The target is an archaeal DUF424 domain-containing protein.

Target sequence: MPFAVRQTDYQKNPMLNICDAELLGKTIVEGELNMHISESYYGERFVEKEEAETLLKNSAIINLVGDETISLSLGLGIGSENAVKKISGVPFLIVFKM

Starting nanobody (numbered sequentially, not by an antibody scheme): QVQLVESGGGLVQPGGSLRLSCAASGRFFSGDYDNWVRQPPGKGLEWVSGIWGDGSYKTYADSVEGRFTIIRDNDKKMVYLQMTSLKTEDTAVYYCARTEYDDSGSIYEGQGTQVTVSS

Predicted structure:
């Protein structure tokens, strides 16, 4: 499965929004939490694993959703397992390197 | 329609303490990620601390860990940054910033509050 990505910036810091492509368009609900995995936030384009790794390494701020995406990032030493939030079994992670 | 307003900055001596406040109007959603970021004089933005909107998973930059505490008060719609053991390197404009996870995908910030740590 490819990864869905959107590149942008925050105050001149490269920012990456990345998720498992299969999660795109889904809404993850737990209690009062209602997390919509929107195409406008994540779905600019789809990439293979190799490009996803390059994007993860080159970004200063990263918003990550999904088992495959977060496993890839943690395997690169980007982010920490202790910072992963699970919402109805779906993992969410936000990483600031700057 | 979200508005964030920072306050509590000031002049303080090294070793001192300050508590910054961030008042949020409009949306105060537990699914958002609230942050403190800062901009030292002549430098780029530096992330300081973050907290999920339900109060879980507090995180800190290495440079402030053990000295700063992020606090979210849902009843008052406030986010705080309690700063202790301040150093001259902590001199910066501090911004409250919100990452809206399930909406526009934008980071919103307020106008900032100046913290100056000087003898």
């Amino acid at each position: 499965m490819p990864f869905a990505v959107r590149q942008t910036d925050y105050q001149k810091n490269p920012m990456l929004n990345i998720c498992d492509a299969e999660l795109l368009g889904k809404t993850i609900v737990e209690g009062e939490l209602n997390m919509h995995i929107s195409e406008s936030y994540y779905g600019e384009r789809f990439v293979e694993k190799e490009e996803a790794e390059t994007l993860l390494k080159n970004s200063a701020i990263i918003n990550l959703v999904g088992d495959e995406t977060i496993s890839l990032s943690l395997g690169l030493g980007i982010g920490s397992e202790n910072a992963v939030k699970k919402i109805s079994g779906v993992p969410f992670l936000i990483v600031f390197k700057m | 329609q979200v508005q964030l307003v920072e306050s509590g900055g000031g002049l303080v001596q090294p070793g001192g303490s300050l508590r910054l406040s961030c008042a949020a109007s409009g949306r105060f959603f537990s699914g958002d990620y609230d942050n403190w970021v800062r901009q030292p004089p002549g430098k780029g933005l530096e992330w300081v601390s973050g907290i999920w909107g339900d109060g879980s998973y507090k995180t800190y930059a290495d440079s402030v860990e053990g000295r700063f505490t992020i606090i979210r008060d849902n009843d008052k719609k406030m986010v705080y940054l309690q700063m202790t053991s301040l150093k001259t390197e902590d001199t910066a404009v501090y911004y409250c910033a919100r990452t809206e996870y399930d909406d526009s995908g934008s980071i919103y910030e307020g106008q900032g509050t100046q913290v100056t740590v000087s003898s």

All structures and effects described here are computed, not measured.

The first mutant is G105P/I107L. In the starting design, which serves as the reference, G105 grazes target M15, N17 and Y41, while I107 rests against target Y10 and M15. Predicted affinity is lower, so the pair is dropped. P105 finds no steady partner, L107 keeps only target Y10, and binder Y33 loses target F96. Leucine's different branching may fit less well, but the proline could also be responsible.

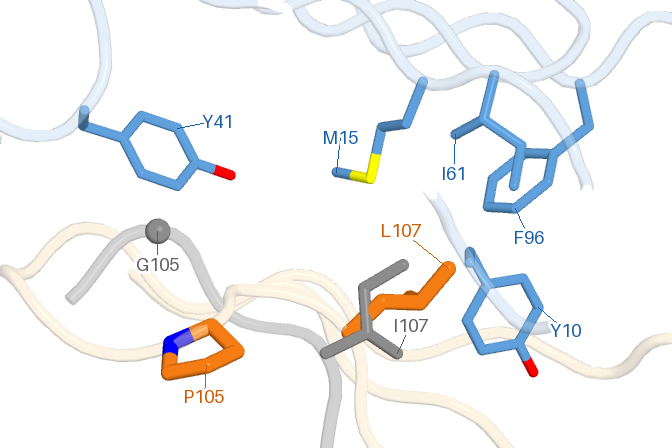
G105P/I107L near target Y10, M15 and Y41, with old side chains gray, new ones orange and target residues blue. These views use one predicted model apiece and draw its polar contacts as dashes; only those that persist from model to model count as bonds in the text.

G31W/W52E changes a glycine that brushes target L33 and M35, and a tryptophan lying against target K85, F92 and I94. This is predicted to weaken binding greatly, and the reference stands. No reliable bound arrangement emerges. Putting a carboxylate beside two hydrophobic side chains is a plausible cause, although the added bulk at binder position 31 may contribute.

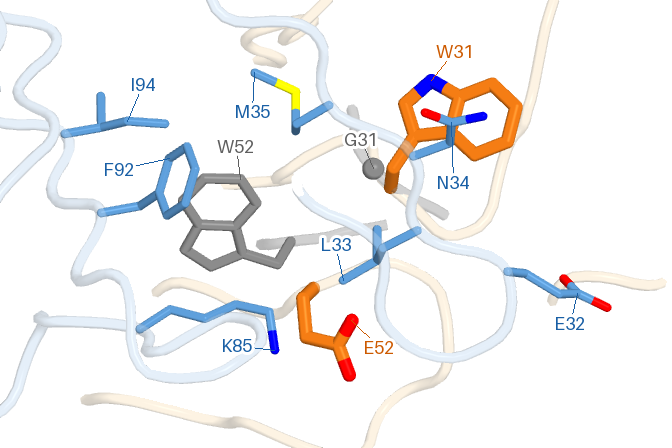
G31W/W52E with target L33, M35, K85, F92 and I94.

S104G removes a serine side chain that has no consistent contact with the target. Predicted affinity is about the same, and the mutation is not kept. The G104 backbone hydrogen-bonds to target N17, binder D103 bonds to target Y41, and binder I107 reaches target F96. The contacts do not explain why these gains bring no benefit.

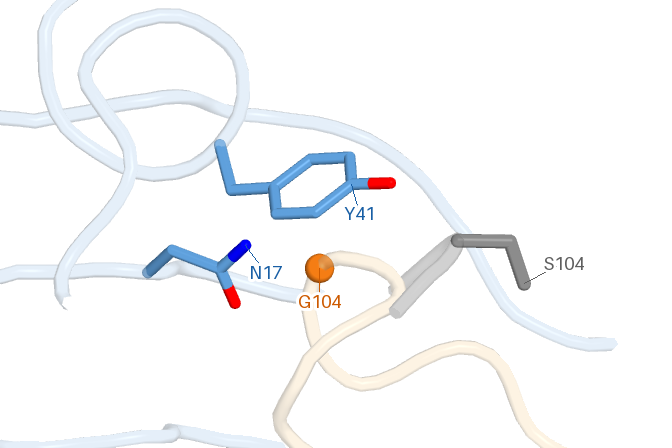
S104G near target N17 and Y41, with the old binder laid onto the new pose.

In S30M/Y33L, the original serine only skims target L33, whereas the tyrosine covers target I94 and F96. The mutant has lower predicted affinity and is set aside. M30 remains peripheral, L33 of the binder holds only target I94, and binder W52 trades target I94 for M35. Leucine probably cannot span the surface that the aromatic ring covers, though its effect is not isolated.

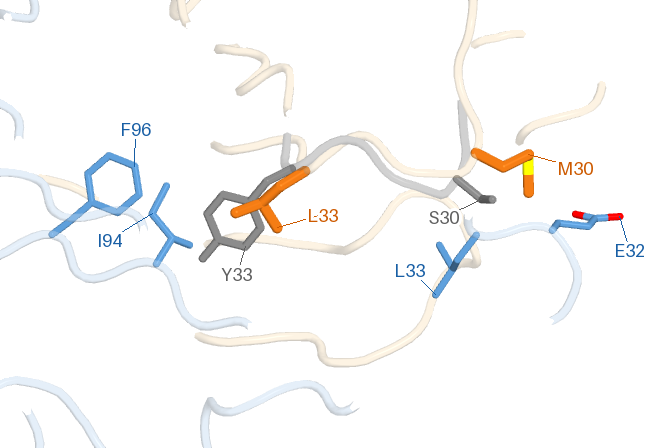
S30M/Y33L with target E32, L33, I94 and F96.

G31K puts a long, charged side chain where glycine lightly meets target L33 and M35. Binding is predicted to weaken, so glycine stays. The lysine does lean on target M35, but binder Y101 loses target F92. Its length or charge may be awkward in this nonpolar corner.

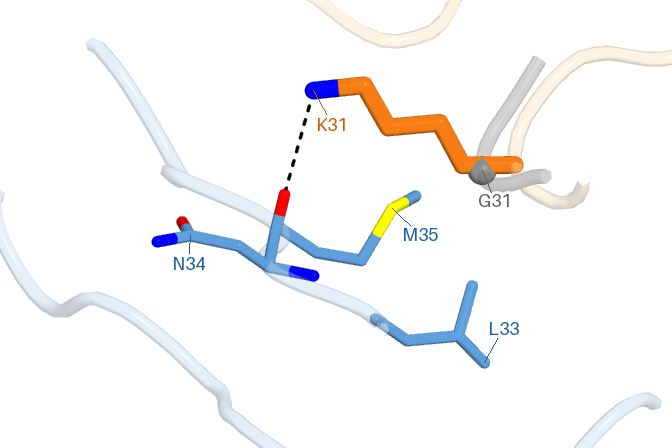
G31K beside target L33, N34 and M35.

W52E/G105R replaces the tryptophan on target K85, F92 and I94, along with the glycine near target M15, N17 and Y41. Predicted affinity is far lower, and neither mutation is retained. The binder cannot be placed with confidence. W52E is common to both mutants that have behaved this way, which casts suspicion on it without proving the case.

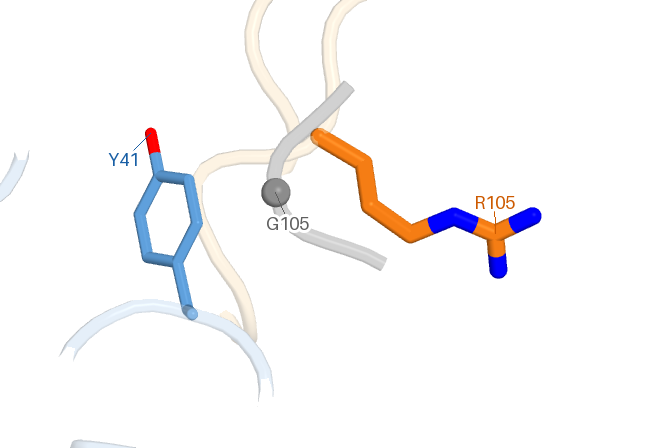
G105R near target Y41, with the mutant laid onto the earlier design's pose.

F29S/G105P removes a ring that contacts target N34 and again alters the loosely engaged G105. The pair is predicted to weaken binding and is discarded. P105 now sits against target Y41, but S29 has no lasting contact. Losing the phenylalanine may outweigh anything the proline offers.

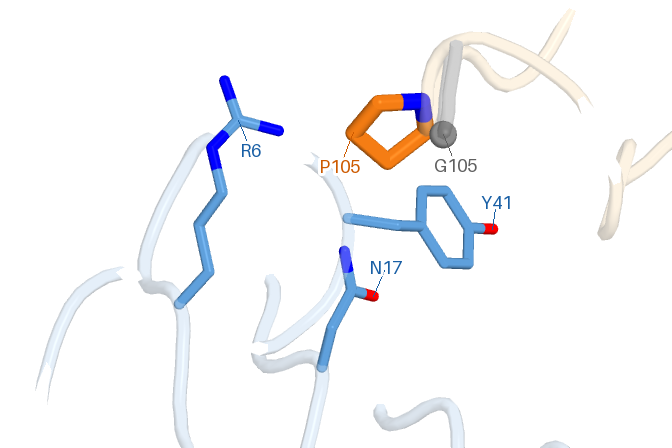
G105P with target R6, N17 and Y41.

Y33G strips away the side chain that spans target I94 and F96. Predicted affinity is much lower, leaving the reference unchanged. There is no dependable model of the complex. Since this is a single mutation, it points to the tyrosine as an anchor, probably because it buries that hydrophobic patch; glycine may also loosen the backbone.

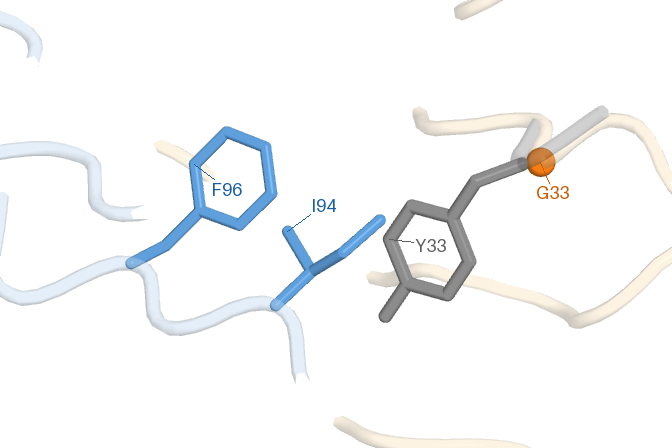
Y33G near target I94 and F96, with the mutant laid onto the earlier design's pose.

S30Q/E100Y alters two residues at the rim, S30 near target L33 and E100 near target Y41. Predicted affinity is essentially unchanged, and the pair is not adopted. Both new side chains remain marginal, which probably explains the indifference, even though binder S104 gains a backbone hydrogen bond to target R6 and binder I107 reaches target I61.

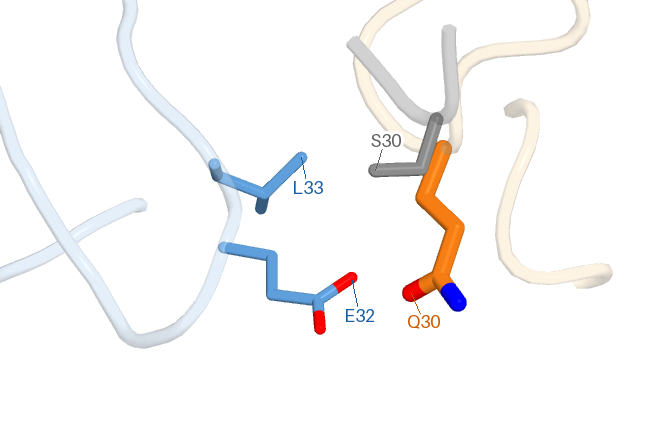
S30Q beside target E32 and L33.

G31T/Y57G adds a small branched side chain near target L33 and M35 while removing a ring from target V84 and K85. Predicted affinity is higher, and this mutant becomes the reference. T31 nestles against target L33, M35 and I87, and G57 only grazes target N82 and A83. Binder W52 gains a hydrogen bond to the target A83 backbone but leaves I94. Binder Y101 bonds to target N63, while binder S56 loses its bond to target K85. Threonine seems to fill the nonpolar corner better than lysine does, and removing Y57 may let W52 settle differently, but the two effects cannot be separated.

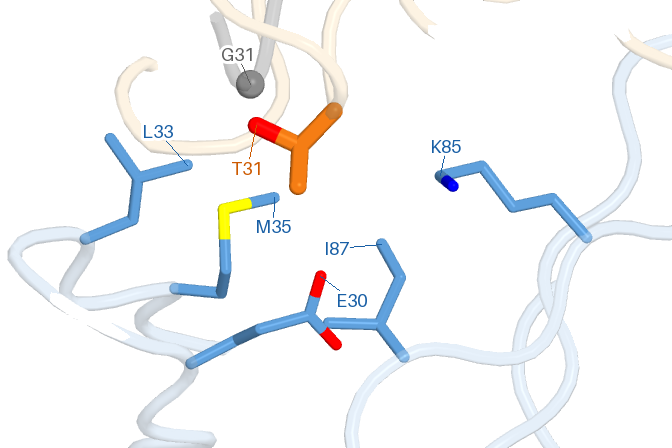
G31T with target L33, M35 and I87.

Next comes W52F/D102Y. In the new reference, W52 bonds to target A83 and contacts K85, F92 and L93, while D102 just reaches target N34. The mutations are predicted to weaken binding sharply and are dropped. F52 retains only target K85, Y102 stays peripheral, and binder Y101 loses its bond to target N63. Phenylalanine lacks the breadth and the NH donor of an indole, so aromatic character alone appears insufficient, although D102Y may share the blame.

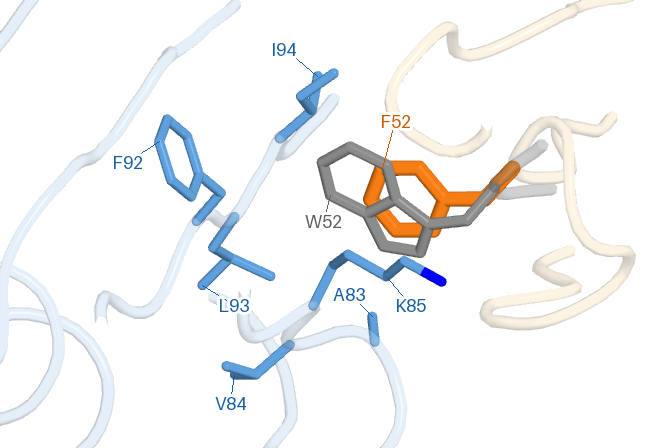
W52F with target A83, K85, F92 and L93.

E100Q/Y101L neutralizes a glutamate with no steady partner and replaces a tyrosine that touches target M35 and F92 and hydrogen-bonds to N63. The pair is predicted to strengthen binding, and both mutations carry forward. Q100 still makes no consistent contact, while L101 lies against target M35, F92 and I94. Binder W52 regains target I94 and binder D103 bonds to target Y41, though some contacts go, including that of binder T31 with target I87. Leucine may suit this greasy patch better, but removing the charge could also help.

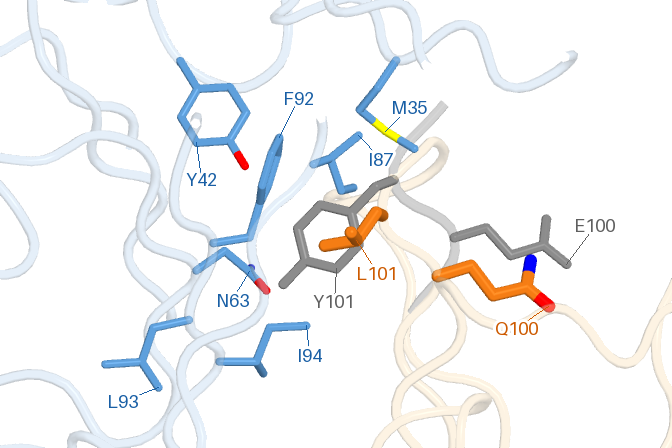
E100Q/Y101L with target M35, N63, F92 and I94.

S104G returns in a different setting, since the serine now contacts target Y41 and Y42, hydrogen-bonds to Y42 and makes a backbone bond to target N63. This time predicted affinity is higher, and the mutant takes over as the reference. G104 exchanges those contacts for a backbone hydrogen bond to target N17, and binder D103 loses its bond to target Y41. The contacts alone do not explain the gain. Glycine may relieve loop strain that was absent when the same mutation made no difference.

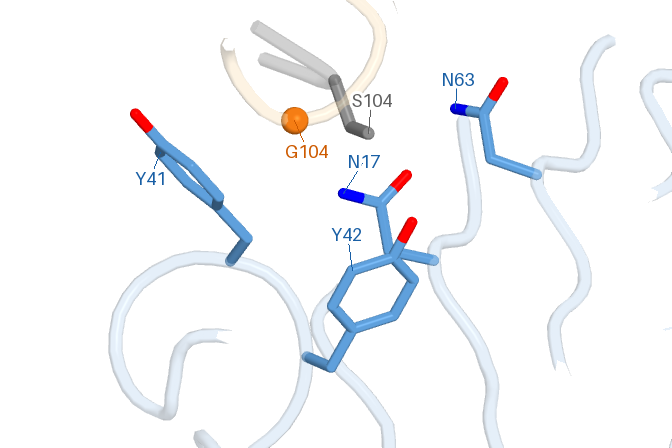
S104G with target N17, Y41, Y42 and N63.

G105P is now tried alone, at a glycine that skims target M15 and N63. It is predicted to strengthen binding and joins the reference. The proline ring fits against target Y42 and N63. Binder F29, T31 and L45 pick up target E32, I87 and Q11 respectively, while binder L101 loses target I94. Proline may both add surface and stiffen the loop. The earlier mutants containing it each had a second mutation and lacked the neighbouring G104, and either difference could account for their lower predicted affinity.

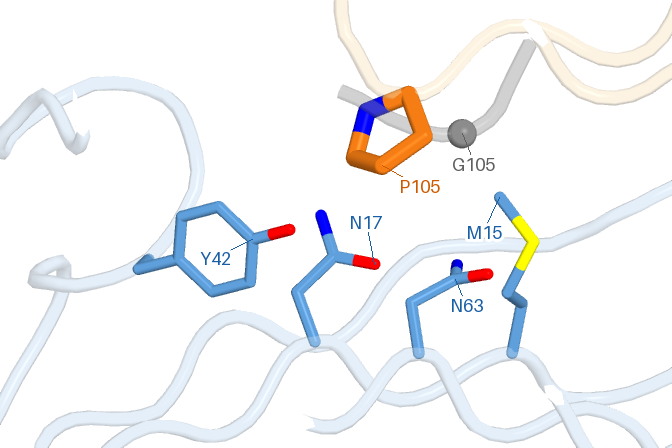
G105P with target M15, N17, Y42 and N63.

W52D/I107F changes two well-connected residues. W52 bonds to target A83 and lies on K85, F92 and I94, and I107 sits among target Y10, M15, I61 and F96. Predicted affinity is far lower, so the reference holds. No trustworthy binding mode is found. The result fits every other loss of W52, though phenylalanine might also crowd the site that isoleucine fills.

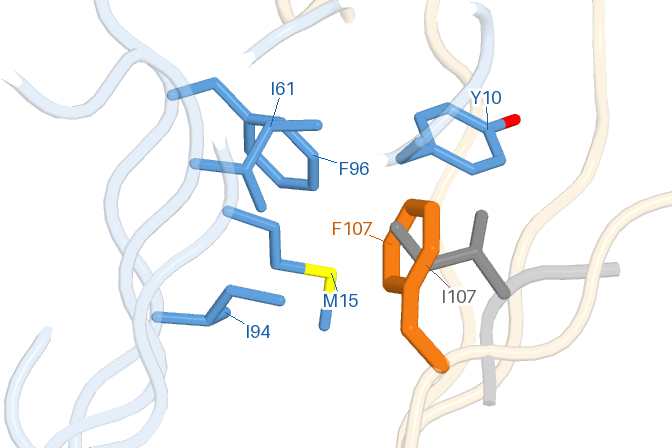
I107F with target Y10, M15, I61 and F96.

Y33I puts a branched aliphatic residue in place of the ring on target I94 and F96. Binding is predicted to weaken greatly, and the tyrosine stays. I33 touches only target I94, and binder L45 loses target Q11. As with leucine, hydrophobicity apparently cannot substitute for the reach of a flat ring.

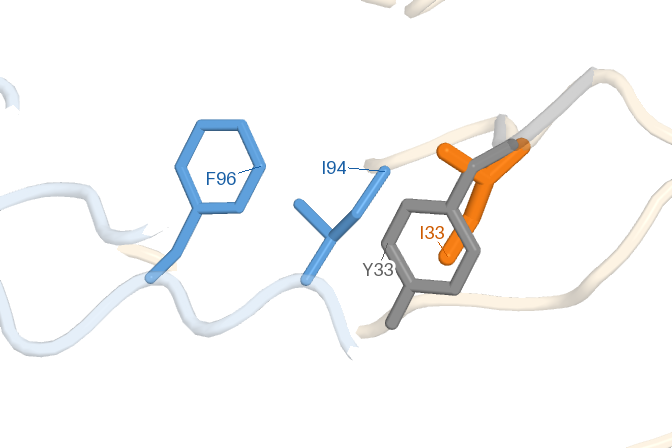
Y33I beside target I94 and F96.

The best design is G31T/Y57G/E100Q/Y101L/S104G/G105P, whose predicted affinity is far higher than that of the start and whose interface is modelled with confidence.

Final sequence: QVQLVESGGGLVQPGGSLRLSCAASGRFFSTDYDNWVRQPPGKGLEWVSGIWGDGSGKTYADSVEGRFTIIRDNDKKMVYLQMTSLKTEDTAVYYCARTQLDDGPSIYEGQGTQVTVSS

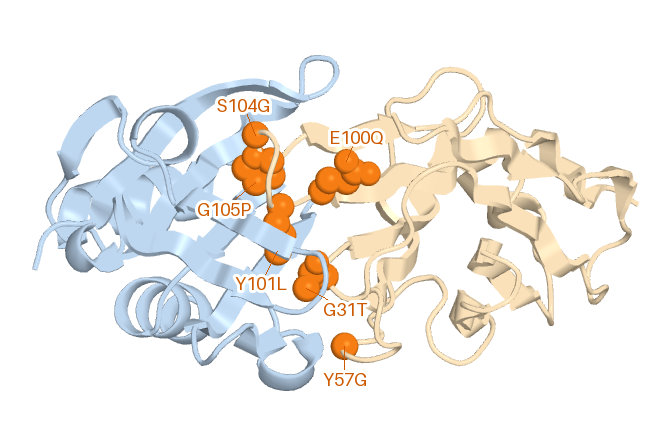
The final complex, with the target pale blue, the binder pale orange and side chains that differ from the start as orange spheres.

The predictions favor a binder that covers the target's hydrophobic strand at F92, I94 and F96 with large aromatics. Binder Y33 spans target I94 and F96, while binder W52 combines broad packing with a hydrogen bond to the target A83 backbone. Around them, the preferred design uses smaller side chains: T31 against target L33 and I87, L101 against target M35 and F92, and I107 among target Y10, M15, I61 and F96. In this background, binder G104 and P105 are also favored, supplying a backbone bond to target N17 and packing against target Y42 and N63.

Several other contacts are present in both the first and final designs, although no mutation tests them. Binder N35 and W47 touch target F96, the W47 backbone pairs with target M98, binder D54 forms a salt bridge with target K85, and binder L45 and E109 engage target Y10 and Q11.

The predictions argue against removing the ring at binder position 33 or placing lysine at 31. They also argue against replacing W52, with the caveat that it is always changed alongside another residue. Enlarging the binder's rim positions 30, 100 and 102 shows no predicted benefit in the combinations tried.